# Minibinder variants against a putative pterin-4-alpha-carbinolamine dehydratase

The target is a putative pterin-4-alpha-carbinolamine dehydratase from Verrucomicrobiota, and the sequence used may be one domain of the protein.

Target sequence: MDPMPAPEIRAAMAKLDAWHRRGSLIHREYTFGDFPLAIAFVNAVAAAAESALHHPDIDIRWNRVRLALTTHDAGGLTELDFVLAARCDALAKPGSSVSRRAPGPRPAGKTPGRGARRRPR

The site is mostly helical, with loops at its edges. A 94-residue minibinder faces it with a set of beta strands.

Starting binder: QEPEESAVVPISPNARFTIYIDDPDGLLVFFHVEVRGDYVRLKRLNVRARRSEPIPGATLSLRELRERVVDRDGYRIIFRREGDRVRVIIRRIR

Modelled complex:
Amino acid sequence: MDPMPAPEIRAAMAKLDAWHRRGSLIHREYTFGDFPLAIAFVNAVAAAAESALHHPDIDIRWNRVRLALTTHDAGGLTELDFVLAARCDALAKPGSSVSRRAPGPRPAGKTPGRGARRRPR
Amino acid sequence: QEPEESAVVPISPNARFTIYIDDPDGLLVFFHVEVRGDYVRLKRLNVRARRSEPIPGATLSLRELRERVVDRDGYRIIFRREGDRVRVIIRRIR
Repeated sequence: MDPMPAPEIRAAMAKLDAWHRRGSLIHREYTFGDFPLAIAFVNAVAAAAESALHHPDIDIRWNRVRLALTTHDAGGLTELDFVLAARCDALAKPGSSVSRRAPGPRPAGKTPGRGARRRPR
Repeated sequence: QEPEESAVVPISPNARFTIYIDDPDGLLVFFHVEVRGDYVRLKRLNVRARRSEPIPGATLSLRELRERVVDRDGYRIIFRREGDRVRVIIRRIR
């Protein structure tokens, strides 16, 4: 795959509310109510990454998970990075089919996403 | 409600545009519109194959094109000839 042109990267970033670009990669940090919830998210991300044959860098600090995505063999960002980024956002939402595997008895006061989660357009 | 995106693609050699749809199932779906000679072709990104693949029924002659609707894989694809350009509209029809 070829790297995306800058206008297309800007458009794709606009669909991803909480992701940030740093050079040739995009990244996001997620915060969970506790360590088991963070690990459950990482396991869901791992399954999605394997299904896509495209894998993020994953950094876990207690209840915080940072994901970073780039396409090394393209030398930059490709559509694959944005597909997986959107999938990871969906996996982090409360009430998603993946999130139901690790519900807390009482949610930690707020969800990882906003109640009116939006993507530009 | 249902995601819809569009692009207006010039009729010129090797014109190429990307359309993406925010799918509520948590996916960004990428489509590529290509103009080659006298046809327009829509492709969809196949993530595992790491390439875009032609959508069956979505390669159309520009000479004959006025408006064409193609329903495929849960999407409605509308091609509309607008002078020296083609408008491509993609919406989900689940």

The target presents nonpolar Leu80, Phe82, Val83 and Ala86 alongside charged Glu8, Lys15, Asp73, Glu79 and Arg87. At the start, binder Leu28, Phe30 and Val47 cover the nonpolar surface, while binder Glu5, Thr18, His32 and Arg50 make polar contacts around it.

Each design is compared with its parent, the best design so far. All structures are modeled, and the effects on binding are estimates that no experiment has tested.

Design 1. The mutation p.Arg50Leu is predicted to be harmful. In the parent, Arg50 on binder strand 5 forms a salt bridge with target Asp73 and rests against target Leu80. Leucine offers hydrocarbon surface but no charge, so the missing salt bridge is a likely cause. The variant cannot be placed reliably on the target, and the parent stays.

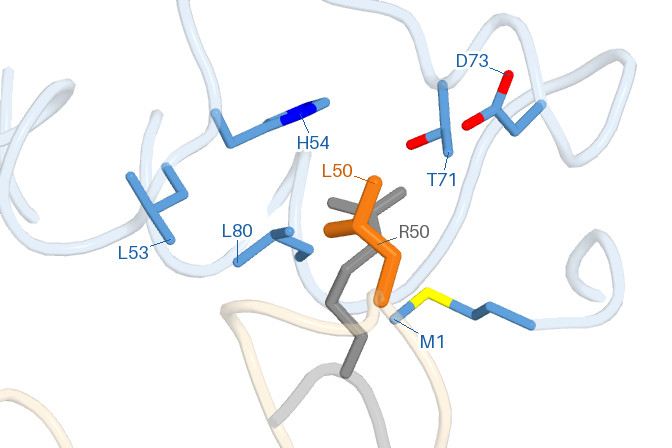
Close-up of p.Arg50Leu with target His54, Asp73 and Leu80, showing the old side chain in gray, the new one in orange and target residues in blue. Each close-up shows one of several predicted models, with close polar atoms joined by dashes; the text goes by what most predictions agree on, which may be fewer bonds.

Design 2. Together, p.His32Met and p.Leu45Ala score below the parent. His32 on binder strand 3 hydrogen-bonds to target Glu79, and Leu45 on strand 4 lies against target Met1 and Glu79. Methionine cannot donate that bond, and alanine fills much less space than leucine. Either loss could matter, and the variant's position is too uncertain to show new contacts.

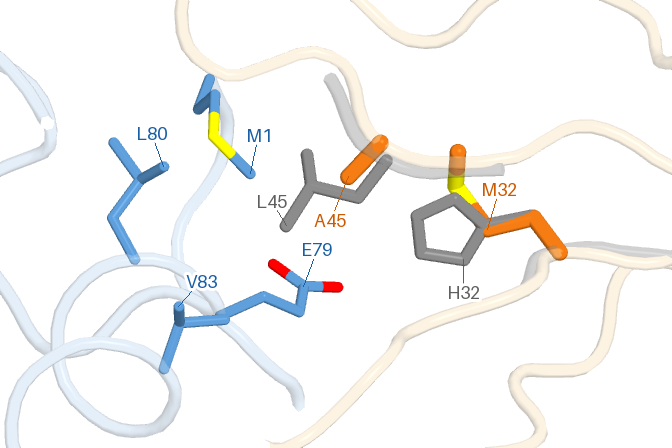
Mutations p.His32Met and p.Leu45Ala with target Met1, Glu79, Leu80 and Val83.

Design 3. Combining p.Leu28Met with p.Leu45Lys is expected to hurt. Leu28 on binder strand 3 covers target Phe82 and Ala86, and methionine is a more flexible nonpolar substitute. Lysine at binder position 45 could in principle pair with target Glu79, but no dependable binding geometry emerges. The packing of one or both leucines may be worth more than the added charge.

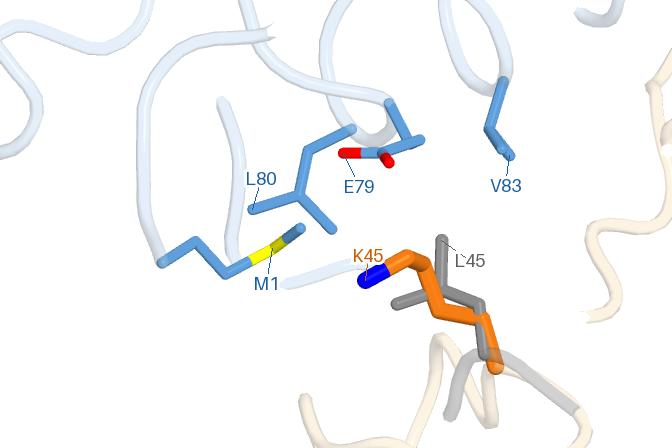
Mutation p.Leu45Lys with target Met1, Glu79, Leu80 and Val83.

Design 4. With p.Arg50Lys, the design is expected to be a weaker binder. Lysine keeps the positive charge that faces target Asp73, yet the model cannot settle on a placement. Since leucine also falls short here, the site probably favors arginine's longer reach and its flat guanidinium group, which donates hydrogen bonds in several directions.

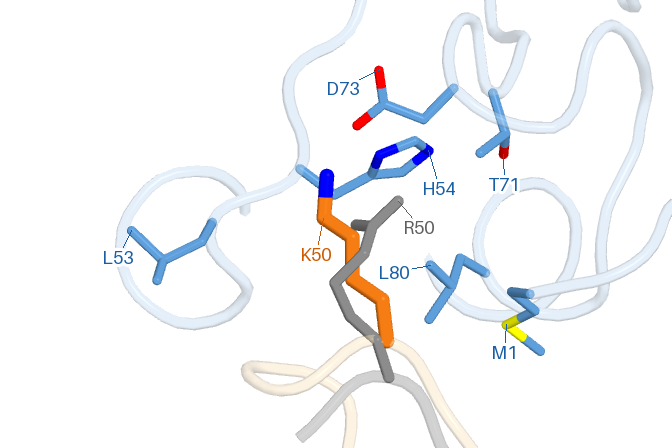
Mutation p.Arg50Lys with target Leu53, His54, Asp73 and Leu80.

Design 5. The pair p.Asp22Trp and p.Ser52Phe is predicted to be highly advantageous. Neither original residue holds a steady contact with the target. Trp22 on binder strand 2 now lies against target Lys15, Leu16 and Ala86, and Phe52 on strand 5 meets target Glu79. The binder shifts, and its Arg50 gains a hydrogen bond to target His54. The large rings plausibly bury surface that the short side chains cannot reach, though this design does not separate their effects. Both are carried forward.

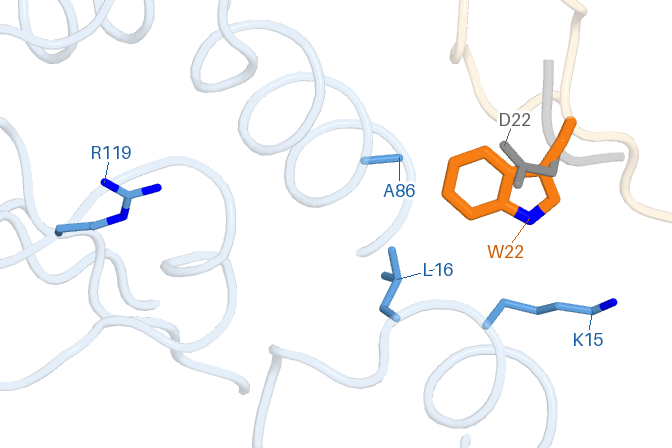
Mutation p.Asp22Trp with target Lys15, Leu16 and Ala86.

Design 6. A design carrying p.Tyr20Leu and p.Phe30His scores far below the parent. Tyr20 on binder strand 2 touches target Ala11 and Lys15 and hydrogen-bonds to the Ala11 backbone, while Phe30 on strand 3 covers target Glu79, Phe82 and Val83. Leucine lacks the ring and hydroxyl, and histidine brings polarity to a largely nonpolar patch. Both are plausible costs, but there is no trustworthy model of the new interface.

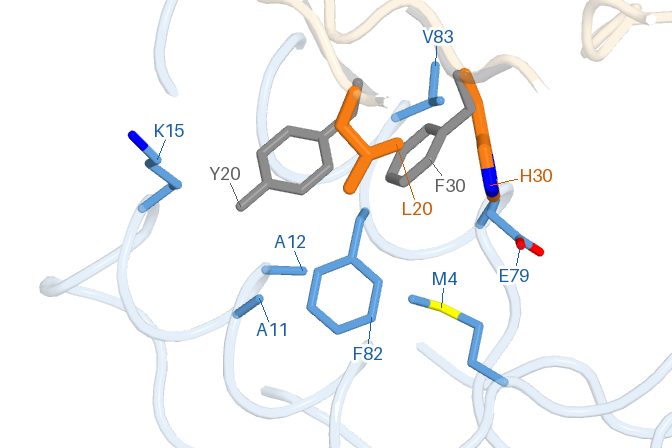
Mutations p.Tyr20Leu and p.Phe30His with target Ala11, Lys15, Glu79, Phe82 and Val83.

Design 7. On its own, p.Trp22Asp is predicted to be damaging. Aspartate keeps none of tryptophan's contacts with target Lys15, Leu16 and Ala86, and binder Arg48 loses a hydrogen bond to the backbone of target Glu50. Because binder Phe52 remains, this comparison isolates a contribution from Trp22, probably through packing. The parent keeps its tryptophan.

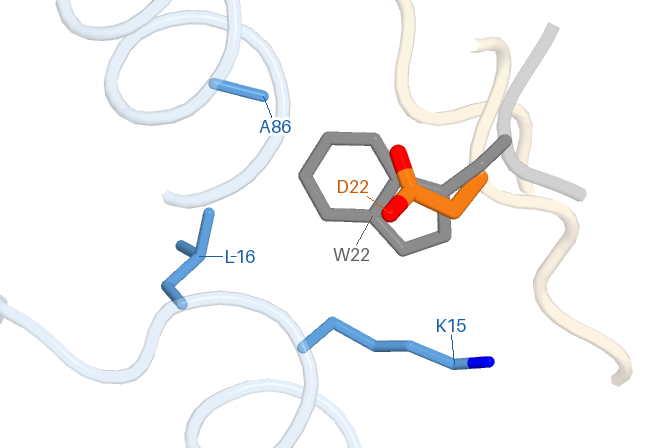
Mutation p.Trp22Asp with target Lys15, Leu16 and Ala86.

Design 8. The mutation p.Thr18Pro is expected to help, and this design becomes the parent. Thr18 on binder strand 2 hydrogen-bonds to target Glu8, whereas proline simply sits against it. The bond from binder Arg48 to the target Glu50 backbone also disappears. Proline is usually awkward in a strand, and these contacts do not explain the gain.

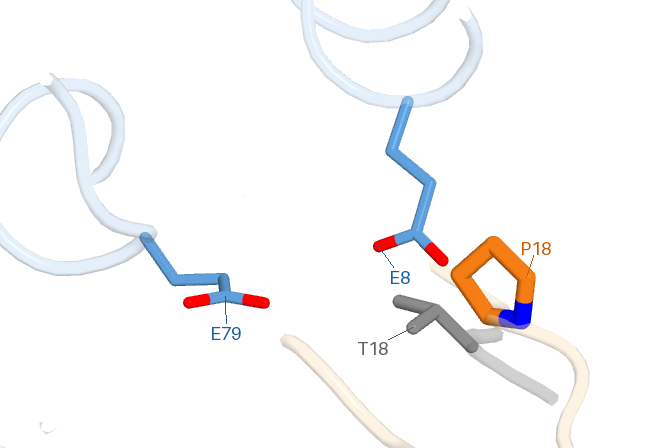
Mutation p.Thr18Pro with target Glu8 and Glu79.

Design 9. Introducing p.Leu27Glu and p.His32Asn is predicted to be harmful. On binder strand 3, Glu27 trades leucine's packing against target Arg87 for a salt bridge with it. Asn32 does not retain the hydrogen bond to target Glu79, and binder Leu28 loses contact with target Ala86. The new ion pair apparently cannot offset these losses, perhaps because water competes well for surface charges.

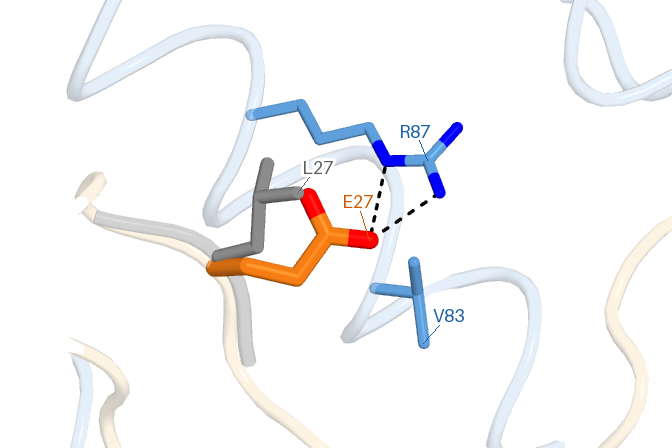
Mutation p.Leu27Glu with target Val83 and Arg87.

Design 10. With p.Glu5Tyr and p.Leu28Val, the design scores above the parent and replaces it. Position 5 on binder strand 1 gives up its salt bridge to target Lys15, and tyrosine finds no lasting partner. Val28 only grazes target Val83 and Ala86, where leucine covers Phe82 and Ala86. Binder Tyr20 leaves target Ala11 and Lys15 and hydrogen-bonds to Glu8, while binder Trp22 exchanges target Ala86 for Ala12. The gain may come from this rearrangement, but neither mutation can be credited alone.

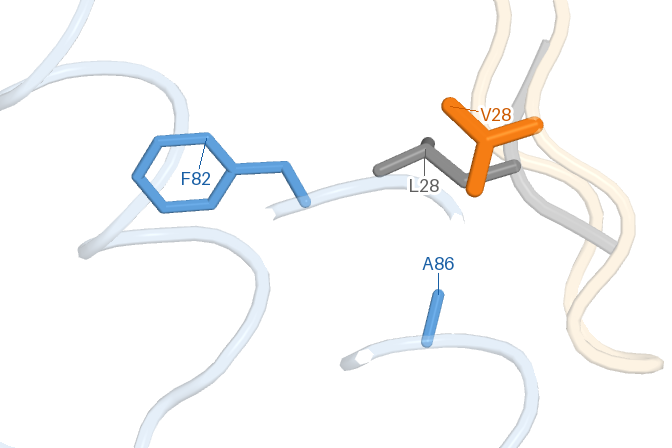
Mutation p.Leu28Val with target Phe82 and Ala86.

Design 11. The mutations p.Phe30Met and p.Arg48Ile are expected to give a much weaker binder. In the parent, Phe30 contacts target Glu79 and Val83, and loop residue Arg48 hydrogen-bonds to the target Ser51 backbone while leaning on Leu53. Methionine lacks the flat aromatic face, and isoleucine's side chain cannot make the bond. With the variant's placement unresolved, either could be responsible.

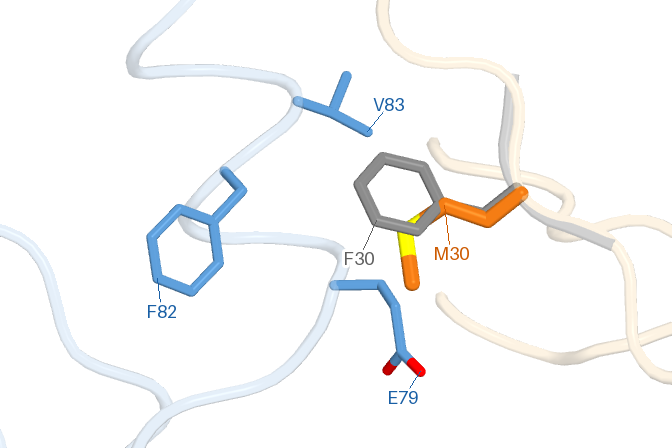
Mutation p.Phe30Met with target Glu79, Phe82 and Val83.

Design 12. The single mutation p.Arg16Tyr is predicted to be very damaging. Arg16 on binder strand 2 forms a salt bridge with target Glu8 in the parent. Tyrosine can donate a hydrogen bond but has no positive charge, and no convincing complex is modeled. This suggests that charge pairing matters at this part of the site.

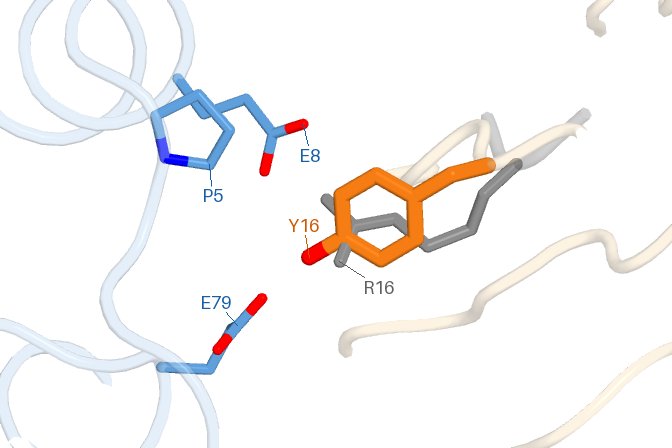
Mutation p.Arg16Tyr with target Pro5, Glu8 and Glu79.

Design 13. The p.Val47Pro design scores far below the parent. Val47, in a binder loop, nestles among target Ala52, Leu80 and Val83. Proline is similar in size but lacks valine's branched shape, restricts the backbone and removes an amide hydrogen. It may spoil the fit or distort the loop that also carries Arg48, although the modeled complex is too uncertain to tell.

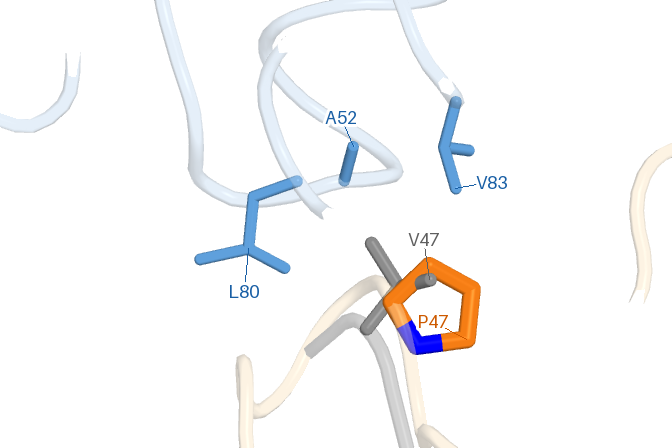
Mutation p.Val47Pro with target Ala52, Leu80 and Val83.

Design 14. Pairing p.His32Arg with p.Arg48Tyr is expected to hurt. Binder Arg32 makes a salt bridge with target Glu79 in place of histidine's hydrogen bond. Binder Tyr48 rests on target Ser51, without arginine's backbone bond or its Leu53 contact. Elsewhere, binder Arg16 picks up target Pro5, and binder Trp22 regains target Ala86. The losses at position 48 may outweigh these additions, though Arg32 could carry a cost of its own.

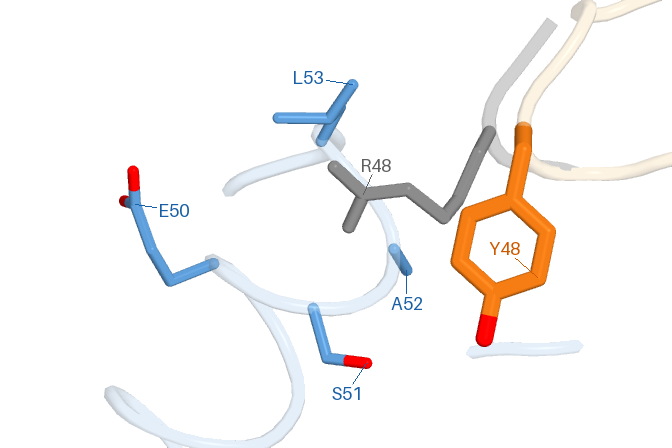
Mutation p.Arg48Tyr with target Glu50, Ser51, Ala52 and Leu53.

Design 15. Together, p.Trp22Asp and p.Leu45Tyr are predicted to be very harmful. The parent's Trp22 covers target Ala12, Lys15 and Leu16, and its Leu45 fits against target Met1, Glu79 and Leu80. Aspartate at 22 is already unfavorable in design 7, and tyrosine may be too bulky at 45. The variant has no reliable placement, and tyrosine's share of the drop is unknown.

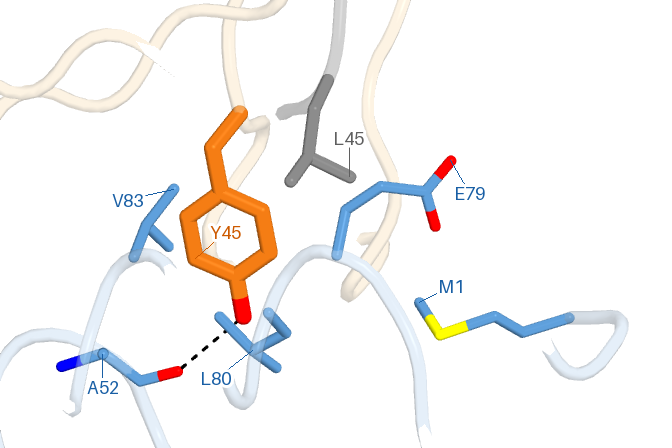
Mutation p.Leu45Tyr with target Met1, Glu79 and Leu80.

Design 16. A design with p.Trp22His and p.Phe30Gln is expected to be a far weaker binder. Histidine offers a smaller, more polar ring to target Ala12, Lys15 and Leu16, and glutamine replaces the ring over target Glu79 and Val83 with an amide. Reduced nonpolar burial at one or both positions is a reasonable explanation, although the new contacts cannot be assigned.

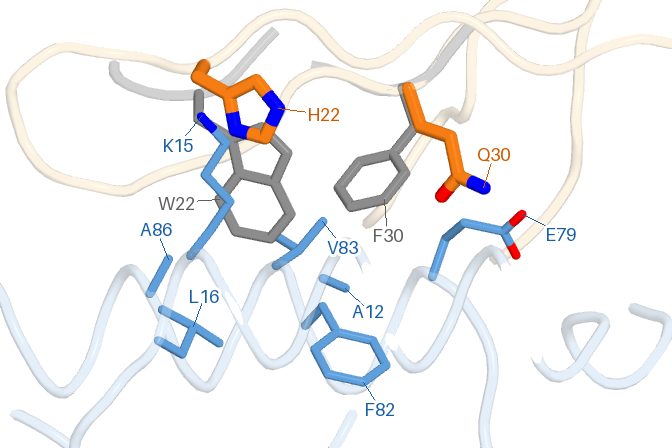
Mutations p.Trp22His and p.Phe30Gln with target Ala12, Lys15, Leu16, Glu79 and Val83.

Design 17. Made alone in the current parent, p.Trp22Asp is expected to hurt greatly. Contact with target Ala12, Lys15 and Leu16 is lost at this position, and the binder shifts. Its Pro18 and Tyr20 leave target Glu8, and its Leu45 leaves target Glu79. Binder Arg16 gains a salt bridge to Glu79, while Tyr20 meets target Val83 and hydrogen-bonds to Arg87. The drop is larger than in design 7, suggesting that this parent relies more on tryptophan to hold its position.

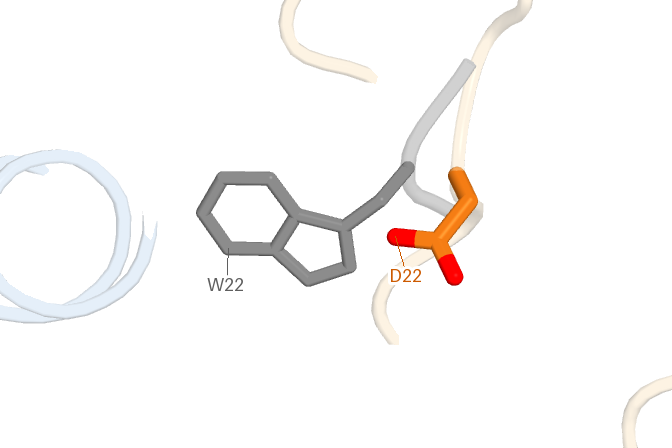
Close-up of binder mutation p.Trp22Asp.

Design 18. The combination of p.Trp22Asp and p.Val28Thr scores far below the parent. The binder adopts a different arrangement, with its Asp22 salt-bridged to target Arg87 and its Thr28 making a backbone hydrogen bond with target Ser51. These replace tryptophan's packing and valine's light contact with target Val83 and Ala86. Losing tryptophan could account for the result, so the effect of threonine remains unclear.

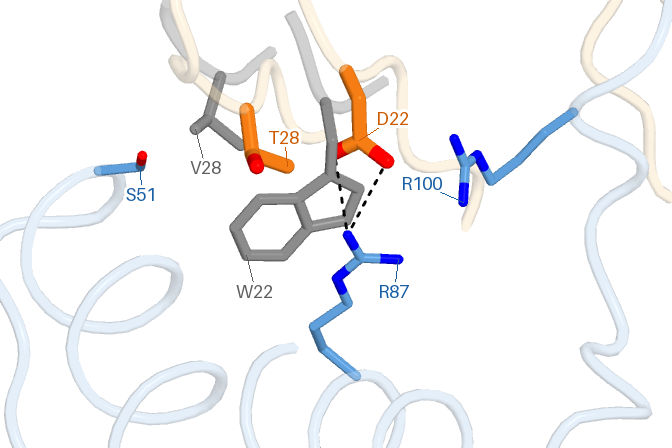
Mutations p.Trp22Asp and p.Val28Thr with target Ser51, Arg87 and Arg100.

Design 10 is the best of the series. It carries p.Glu5Tyr, p.Thr18Pro, p.Asp22Trp, p.Leu28Val and p.Ser52Phe, scores far above the starting binder, and has a confidently predicted interface.

Final binder: QEPEYSAVVPISPNARFPIYIWDPDGLVVFFHVEVRGDYVRLKRLNVRARRFEPIPGATLSLRELRERVVDRDGYRIIFRREGDRVRVIIRRIR

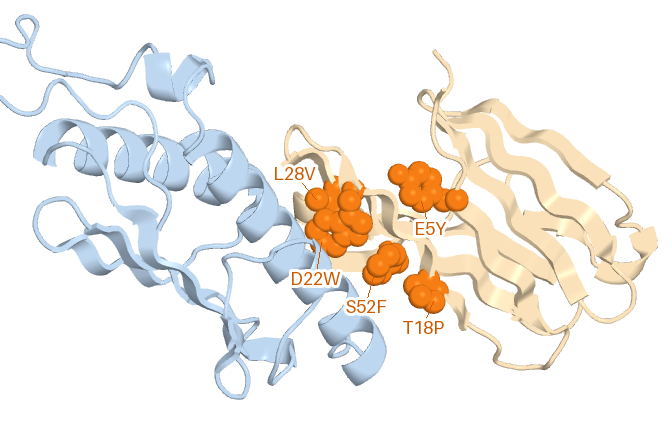
The whole final complex, with the target in pale blue, the binder in pale orange and side chains that differ from the start as orange spheres.

Against this target, the predictions favor broad nonpolar packing. The clearest case is tryptophan at binder position 22, against target Ala12, Lys15 and Leu16. Valine is preferred to proline at 47, among target Ala52, Leu80 and Val83. Binder Phe30, Leu45 and Phe52 supply aromatic and aliphatic surface around target Glu79, though their support comes from paired mutations. Pro18 and the Tyr5 and Val28 pair are also favored, for less obvious reasons.

For polar contacts, the predictions favor arginine at binder positions 16 and 50, facing target Glu8 and Asp73. Paired mutations also support keeping the hydrogen bonds from binder His32 to target Glu79 and from binder Arg48 to the target Ser51 backbone. The predictions argue against aspartate at 22, proline at 47, tyrosine at 16, leucine or even lysine at 50 and, less directly, polar side chains at 30. They also discourage adding a salt bridge at the expense of existing packing and hydrogen bonds.